# Edits to a minibinder for a Bacteroidales ABC transporter ATP-binding protein

The starting design was a 66-residue minibinder that laid its second and third helices against an ABC transporter ATP-binding protein from Bacteroidales, possibly one domain of it. All structures and binding outcomes here were computed, not measured.

Target sequence: MEKHPLHISSIELRHTLPAVFAGTPKRHSQIWEQDVKLERGNTYIIAAASGTGKSSMCAYIYGSRRDYSGTILFDNQNVADFNIDHWLALRRTALAYLPQELDLFPELSAWQNIELKRRLTDFTPPKRVEEWMEQLGIADRRDFPVGKMSIGQQQRVGIIRSLCQPFDFIMLDEPVSHLDAENNRLAAKMILDEALRQGAAVVATSVGNHLAIPQPIMLEL

Starting design: MLEKWVENVLENGDFSSVFSFDEDEALKEIAKVFRKKYKKADKKKRKKLRKRFIKAFLFVQGAYEE

In silico complex, binder last:
């Protein structure tokens, strides 16, 4: 119900390991097979090399994949116990997510892609979306099909779409990999300003081009 | 089945639905975009467009199945 949205203050990964890594030699990671706690209000950069499972970590937290050992807790509640209605509520009001694949709909315009998420809660006014598109230099692409935009422009659409809901945590999987330094800085400022407004955590993964947030908590996957 | 309902929307422009589609203006706008491409598409492209529309519809419903 809208007046009683779900909230989470912390996400804990306890000895999690992707199933595909079972039985492999122990690796140096601050997350896999460790106890890690992510808390609202903090900013995290998850630094990963290729093949270390960064997208899997995001998918496990978002509840879209379950092929891991160990335990994930939201506020001391094991996510394995959540039913579908609980997951739907969490994804609408507590967890925002930008996958590496972006999952944009190439047939739709930039505006229509963003509206898919914005309309679900009506939390973000349309005027703010217009301002965000202006700030990231894609306002003139409002009605332009996403499939004809550059990957970097698509990343900016995806970032805006992911911000268009209430969240306690926003997970961004390689959000700026195709952005130059200036667009990275602008995106980072926008994400941080909205996260601050909501009292939320930012969790961004990258292989090398980190989201340009100041003084993040760095974790190596 | 959801797939047969989607065929009816894209082929015939019939937006009646048990999924409250008729009252969602954003979904109607999305359906018009897909329908314009669908009418010009061959059989192979039509199958792809149906799958993509289903994905967009599920995204709007917030449904992620595992």
């Amino acid at each position: 119900m809208e007046k009683h949205p779900l909230h989470i203050s912390s996400i804990e990964l306890r000895h999690t390991l992707p199933a595909v890594f079972a039985g492999t030699p122990k690796r140096h990671s601050q997350i896999w097979e460790q106890d890690v706690k992510l808390e609202r209000g903090n900013t995290y950069i998850i630094a990963a090399a290729s093949g270390t499972g960064k997208s899997s970590m995001c998918a496990y937290i978002y509840g879209s994949r379950r092929d891991y050992s160990g335990t994930i807790l939201f506020d001391n509640q094991n996510v394995a116990d959540f039913n579908i209605d609980h997951w739907l509520a969490l994804r609408r009001t507590a967890l925002a997510y930008l996958p590496q694949e972006l999952d944009l709909f190439p047939e739709l315009s930039a505006w229509q892609n963003i509206e898919l998420k914005r309309r679900l809660t009506d939390f973000t006014p349309p005027k703010r979306v217009e301002e965000w598109m202006e700030q990231l230099g894609i306002a003139d692409r409002r009605d332009f099909p996403v499939g004809k935009m550059s990957i970097g422009q698509q990343q900016r659409v995806g970032i805006i779409r992911s911000l268009c809901q209430p969240f306690d945590f926003i997970m961004l999987d390689e959000p700026v990999s195709h952005l130059d330094a200036e667009n990275n800085r602008l995106a980072a400022k926008m994400i941080l300003d909205e996260a601050l407004r909501q009292g939320a955590a930012v969790v961004a993964t990258s292989v090398g081009n980190h989201l340009a947030i100041p003084q993040p908590i760095m974790l190596e996957l | 089945m959801l797939e047969k309902w989607v065929e009816n929307v894209l082929e015939n422009g019939d937006f009646s639905s048990v999924f409250s589609f008729d009252e969602d203006e954003a979904l109607k706008e999305i359906a018009k975009v897909f329908r314009k491409k669908y009418k010009k598409a061959d059989k192979k492209k039509r199958k792809k467009l149906r799958k993509r529309f289903i994905k967009a519809f599920l995204f709007v419903q917030g449904a992620y199945e595992e």

Binder helix 2 rested on target Glu107, Leu108 and Leu116, and its Asp24 formed a salt bridge with target Arg119. Helix 3 covered target Phe105 with Lys55, Ala56 and Phe59. Beyond it, binder Tyr64 lay against target Tyr62 and Arg91.

(1) The design with Glu29→Ser, Ile30→Lys and Gln61→Val was predicted to perform worse than the start. In helix 2, Glu29 had grazed target Gln112 and Ile30 had rested on target Leu108 and Leu116; in helix 3, Gln61 had made a backbone hydrogen bond to target Arg92. No reliable pose emerged. Placing a charge against the leucines may have been costly, but no edit was isolated.

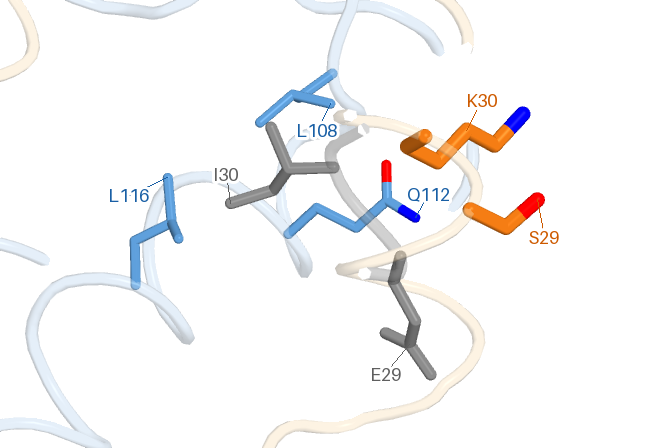
Ile30→Lys and Glu29→Ser near target Leu108, Gln112 and Leu116, with old side chains gray, new ones orange and target residues blue. In every panel, a dashed line is a polar contact in that particular model; the text follows the consensus of the predictions, so the two can differ.

(2) With Ala56→Trp and Val60→Asp, the binder was expected to fall far short of the start. These helix 3 positions had touched target Phe105 and Leu116, respectively, and the new design could not be placed confidently. Crowding by tryptophan or burial of a carboxylate could each have contributed.

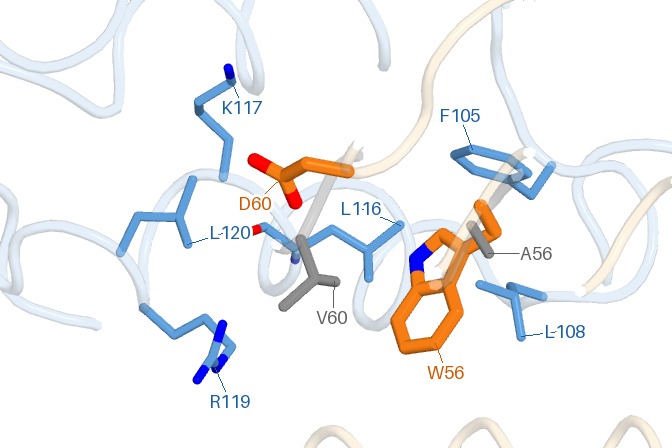
Val60→Asp and Ala56→Trp, laid onto the earlier pose, near target Phe105 and Leu116.

(3) For Gly62→Val, computed binding showed a loss. This loop glycine had only brushed target Leu88, Arg91 and Arg92, and valine left the pose uncertain. The loop may have needed glycine's small size or backbone freedom.

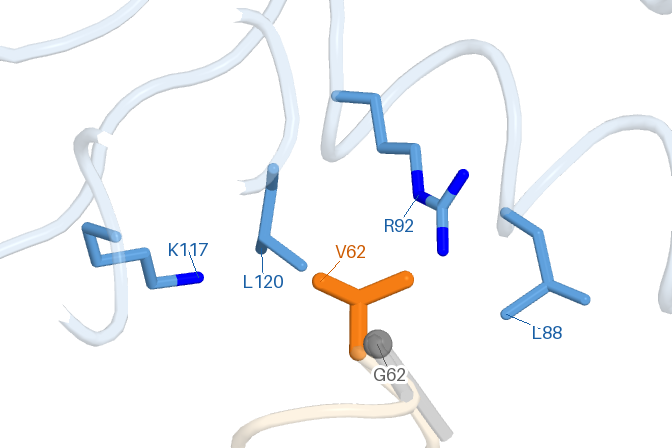
Gly62→Val near target Leu88 and Arg92.

(4) With Ile30→Val and Val33→Ile in helix 2, the modelled interaction was essentially unaffected, and the edits were not kept. Position 30 retained target Leu116 but lost Leu108, while position 33 retained target Leu108 but lost Glu107. The binder's Asp24 salt bridge and its Leu49 contact with target Glu107 also lapsed. Modest aliphatic exchanges seemed tolerable here.

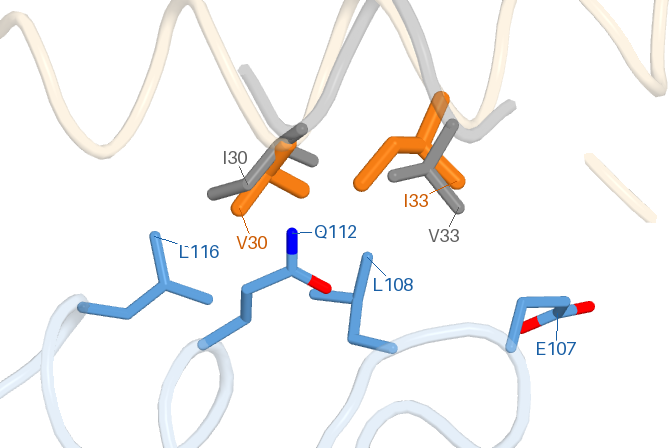
Val33→Ile and Ile30→Val near target Glu107, Leu108 and Leu116.

(5) The design with the loop edits Gly62→Leu and Tyr64→Glu performed worse than the start in prediction. It gave up the ring that had met target Tyr62 and Arg91, and had no dependable pose. Given design 3, replacing the glycine might alone have sufficed.

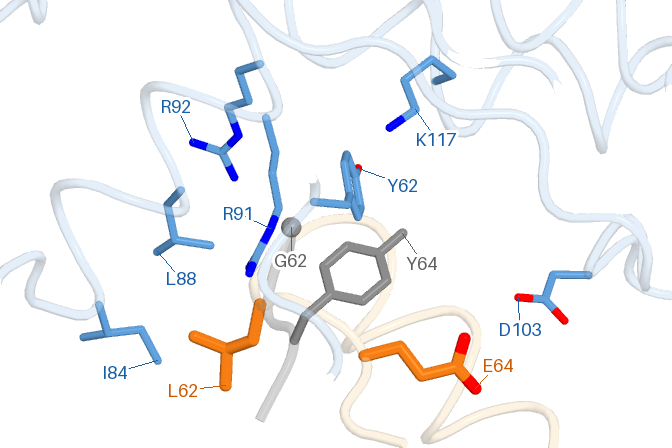
Tyr64→Glu and Gly62→Leu near target Tyr62, Leu88 and Arg91.

(6) Carrying Arg52→Tyr, Val60→Gln and Tyr64→Trp, the binder was predicted to underperform the start by a wide margin. Arg52 in helix 3 had touched target Pro106 and formed a salt bridge with Glu107, which tyrosine could not reproduce. The other edits made a hydrophobic contact residue polar and enlarged the loop's ring. Without a trustworthy pose, the cause remained open.

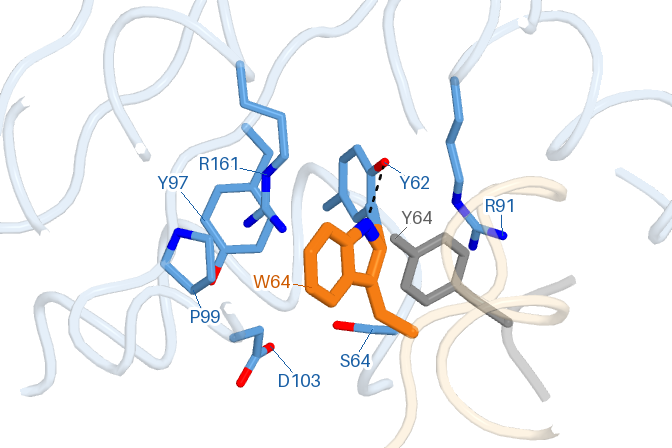
Tyr64→Trp near target Tyr62, Ser64 and Arg91.

(7) For Ala26→Ile, the result was a gain in predicted binding, making this the best design so far. The helix 2 alanine had scarcely reached target Glu115 and Arg119, whereas isoleucine nestled against target Leu116, Arg119 and Leu120, probably filling an underused hydrophobic patch. The pose shifted, and binder Glu29 replaced Asp24 in the salt bridge to target Arg119.

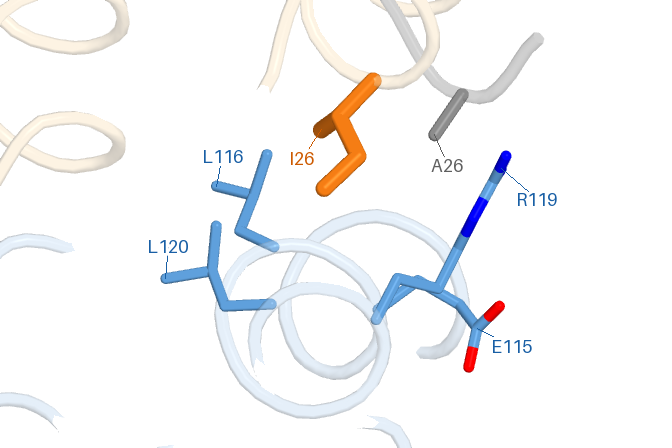
Ala26→Ile near target Glu115, Leu116, Arg119 and Leu120.

(8) With Glu7→Ile and Lys32→Glu, the modelled interaction suffered relative to design 7. Neither position, in helices 1 and 2 respectively, had steadily touched the target, and the new pose was uncertain. Contacts did not explain the loss.

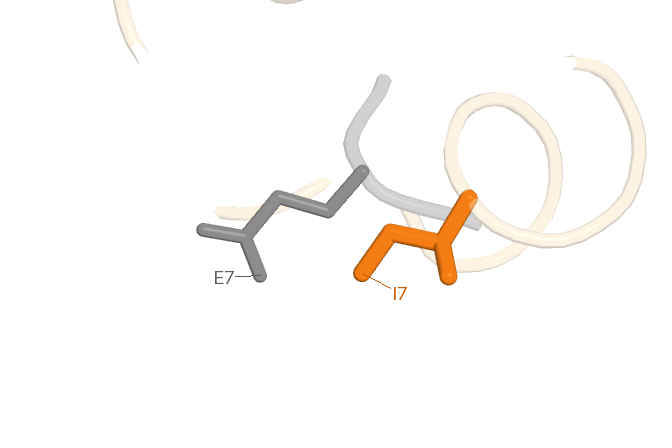
Glu7→Ile, with no target residue close enough to draw.

(9) The design with Phe59→Asp and Gln61→Phe in helix 3 was predicted to perform far worse than design 7. Phe59 had sat among target Phe105, Leu116, Lys117 and Arg161, while Gln61 had by now only skimmed target Leu88. No convincing pose was found. Losing the well-surrounded ring seemed the likelier cause, though it was not tested alone.

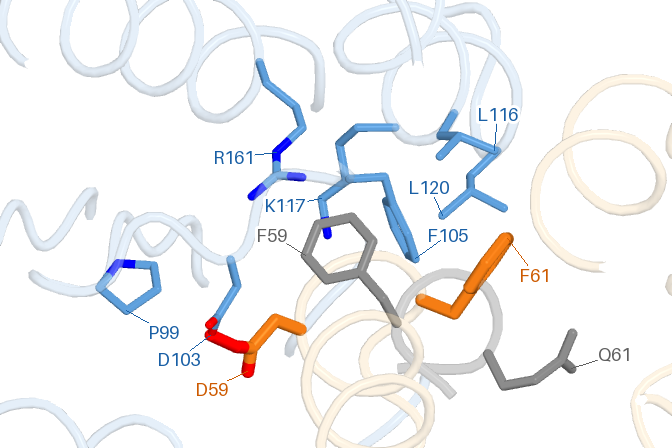
Phe59→Asp and Gln61→Phe near target Phe105, Leu116, Lys117 and Arg161.

(10) With Ile30→Val and Gln61→Val, the binder was expected to outbind design 7, and both edits were carried forward. Val30 kept target Leu108 but released Leu116, which binder Val60 now contacted. Val61 only grazed target Leu88 and Arg92. Binder Val33 regained target Glu107, while Phe34 and Arg52 lost target Leu108 and Pro106, respectively. These exchanges did not clearly explain the gain.

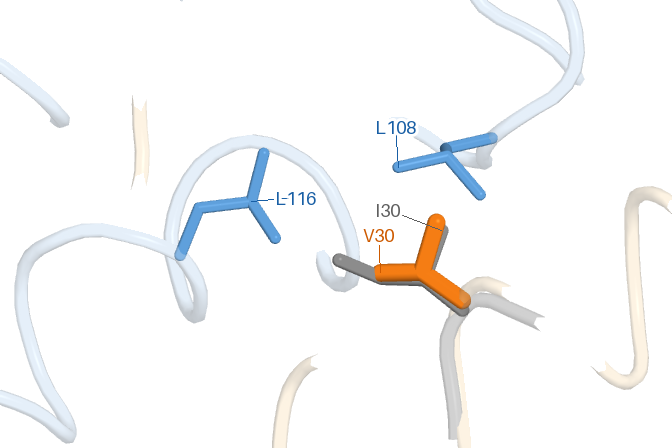
Ile30→Val near target Leu108 and Leu116.

(11) For Val18→Pro, computed binding was level with design 10, which remained the best design so far. Neither residue at this loop position made lasting target contact, although binder Arg52 returned to target Pro106.

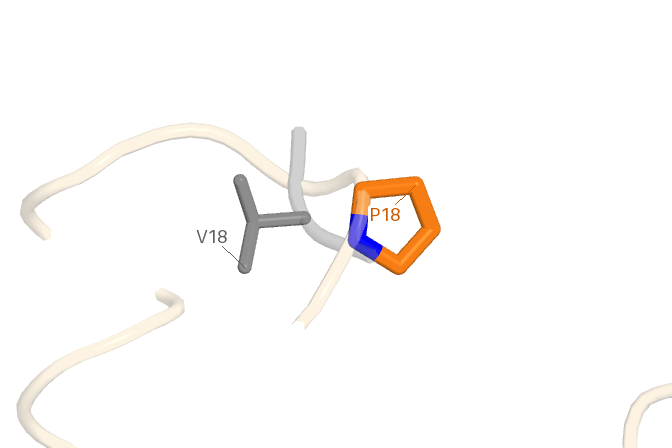
Val18→Pro, with no target residue near enough to show.

(12) With Ile26→Phe and Val30→Ile, the predicted interaction suffered greatly. Ile26 had fitted against target Leu116, Arg119 and Leu120, and Val30 against target Leu108; the new design had no reliable placement. Because Ile30 had been accommodated earlier, the bulky ring at position 26 was the more plausible cause.

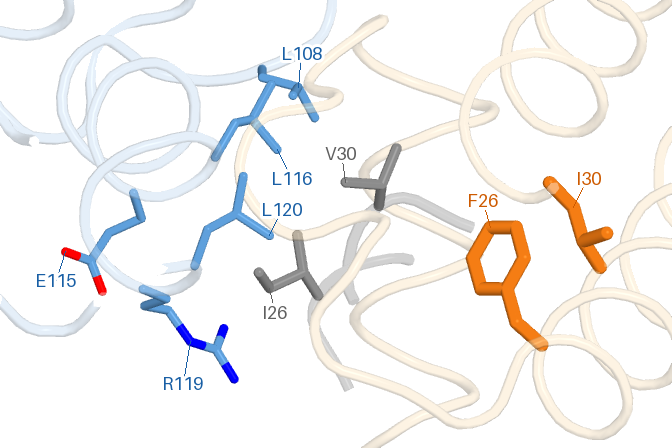
Ile26→Phe and Val30→Ile, laid onto the earlier pose, near target Leu108, Leu116 and Leu120.

(13) The Ala56→Tyr design performed far worse than design 10 in prediction. Alanine had met target Phe105, and tyrosine spread across target Asp103, Leu104, Phe105 and Pro106. However, the pose shifted and binder Ile26 lost target Arg119 and Leu120. The larger side chain apparently gained local contacts by displacing useful ones elsewhere.

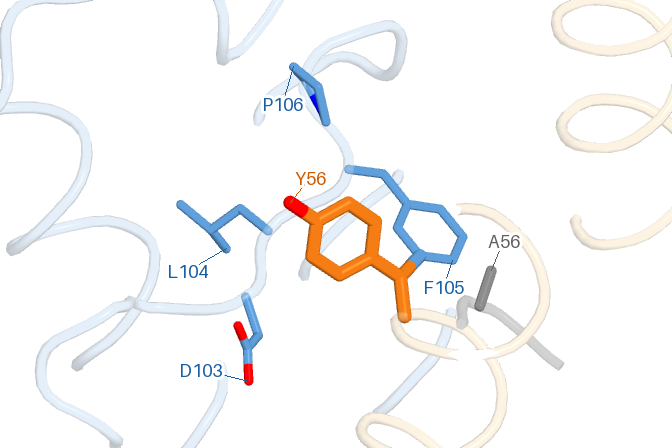
Ala56→Tyr near target Asp103, Leu104, Phe105 and Pro106.

(14) With Ser17→Phe, the binder was predicted to track design 10 closely, and the edit was dropped. This loop position had no stable target contact before or after.

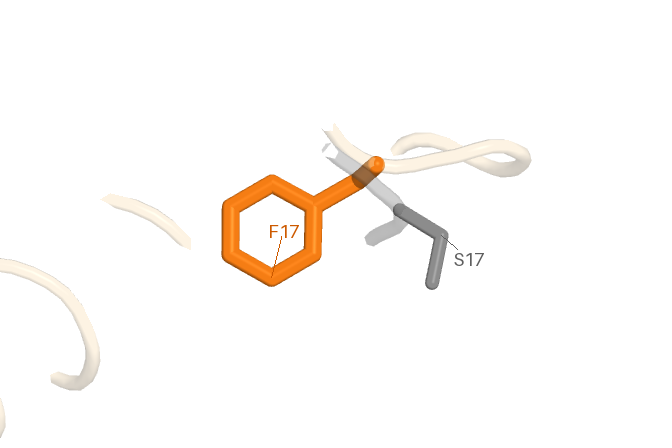
Ser17→Phe, with no target residue within drawing range.

(15) For Val18→Asp, Asp22→Lys and Val61→Arg, computed binding showed a gain over design 10, and all were kept. In helix 2, Asp22 had brushed target Arg119 and Leu120, whereas Lys22 formed a salt bridge with target Asp122. Asp18 made no steady contact, and Arg61 stayed marginal beside target Leu88 and Arg92. Binder Glu25 also paired with target Arg119, and Arg52 regained target Pro106. Better charge matching plausibly helped, although no edit was isolated.

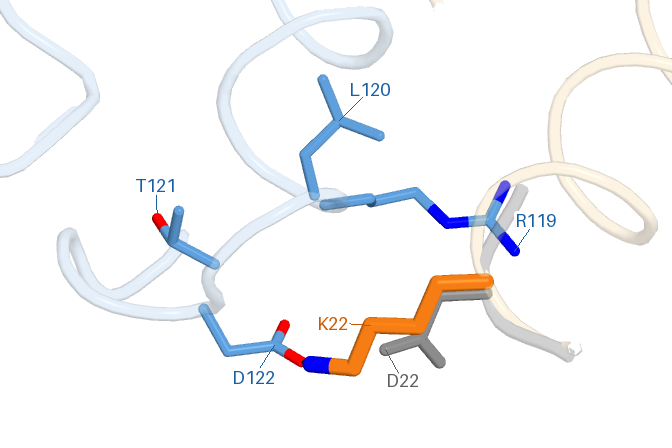
Asp22→Lys near target Arg119, Leu120 and Asp122.

(16) With the loop edits Ser16→Asp and Ala63→Leu, the modelled interaction benefited, giving a new best design so far. Position 16 had no steady contact in either form. Ala63 had lightly touched target Leu88 and Arg91, while leucine reached Ile84 on a target helix. That hydrophobic contact may have contributed, though the gain belonged to the pair.

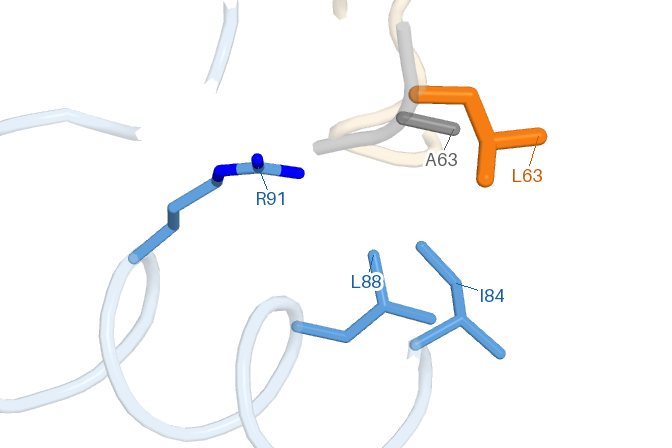
Ala63→Leu near target Ile84, Leu88 and Arg91.

(17) The design with Phe19→Leu, Val30→Ala and Tyr64→Asp was predicted to perform far worse than design 16. Loop position 19 stayed off the interface, and Ala30 still touched target Leu108. Asp64 traded the ring's contacts with target Tyr62, Ser64 and Arg91 for a salt bridge to that arginine. The pose moved, and despite new contacts elsewhere, binder Lys22 and Glu23 lost their salt bridges to target Asp122 and Arg92, and Ile26 left target Leu120.

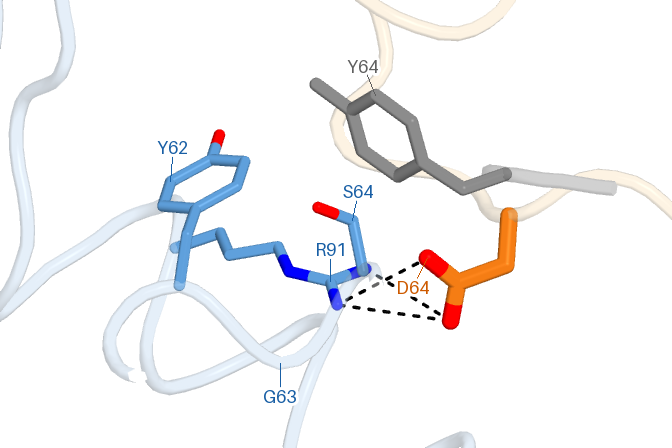
Tyr64→Asp near target Tyr62, Ser64 and Arg91.

(18) With Tyr64→Asp and Glu66→Asp, the binder was expected to roughly match design 16, which was retained. Asp64 touched target Ser64 and again paired with Arg91. The shorter Asp66 lost glutamate's contact with target Arg65 and its hydrogen bond to the backbone of target Arg66. This parity suggested that the loss in design 17 involved Leu19 or Ala30 rather than Asp64 alone.

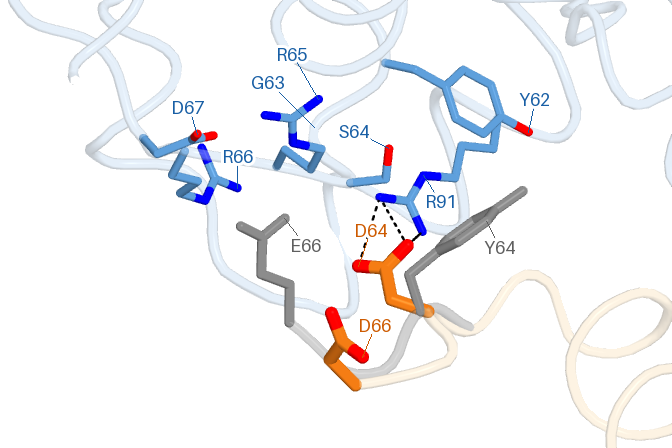
Tyr64→Asp and Glu66→Asp near target Ser64, Arg65, Arg66 and Arg91.

Design 16 was the best overall, with a confidently modelled interface and far better predicted binding than the start. It carried Ser16→Asp, Val18→Asp, Asp22→Lys, Ala26→Ile, Ile30→Val, Gln61→Arg and Ala63→Leu.

Final design: MLEKWVENVLENGDFDSDFSFKEDEILKEVAKVFRKKYKKADKKKRKKLRKRFIKAFLFVRGLYEE

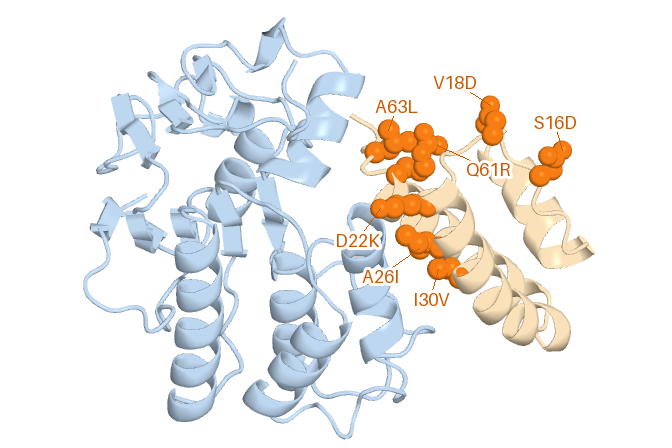
The final complex, with the target pale blue, the binder pale orange and side chains that differ from the start as orange spheres.

The predictions favored a closely fitted hydrophobic face over target Phe105, Leu108, Leu116 and Leu120. On the binder, this meant isoleucine at 26, medium aliphatic residues at 30, 33 and 60, a small residue at 56 and an aromatic ring at 59. Around that face, binder Lys22, Glu23, Glu29 and Arg52 complemented target Asp122, Arg92, Arg119 and Glu107, respectively. The favored terminal loop had glycine at 62 and leucine at 63, while 64 could accommodate tyrosine or aspartate. The predictions disfavored bulk at binder positions 56 and 62. Less certainly, because those edits came in groups, they disfavored a ring at 26 and polar or charged residues at 30, 59 and 60.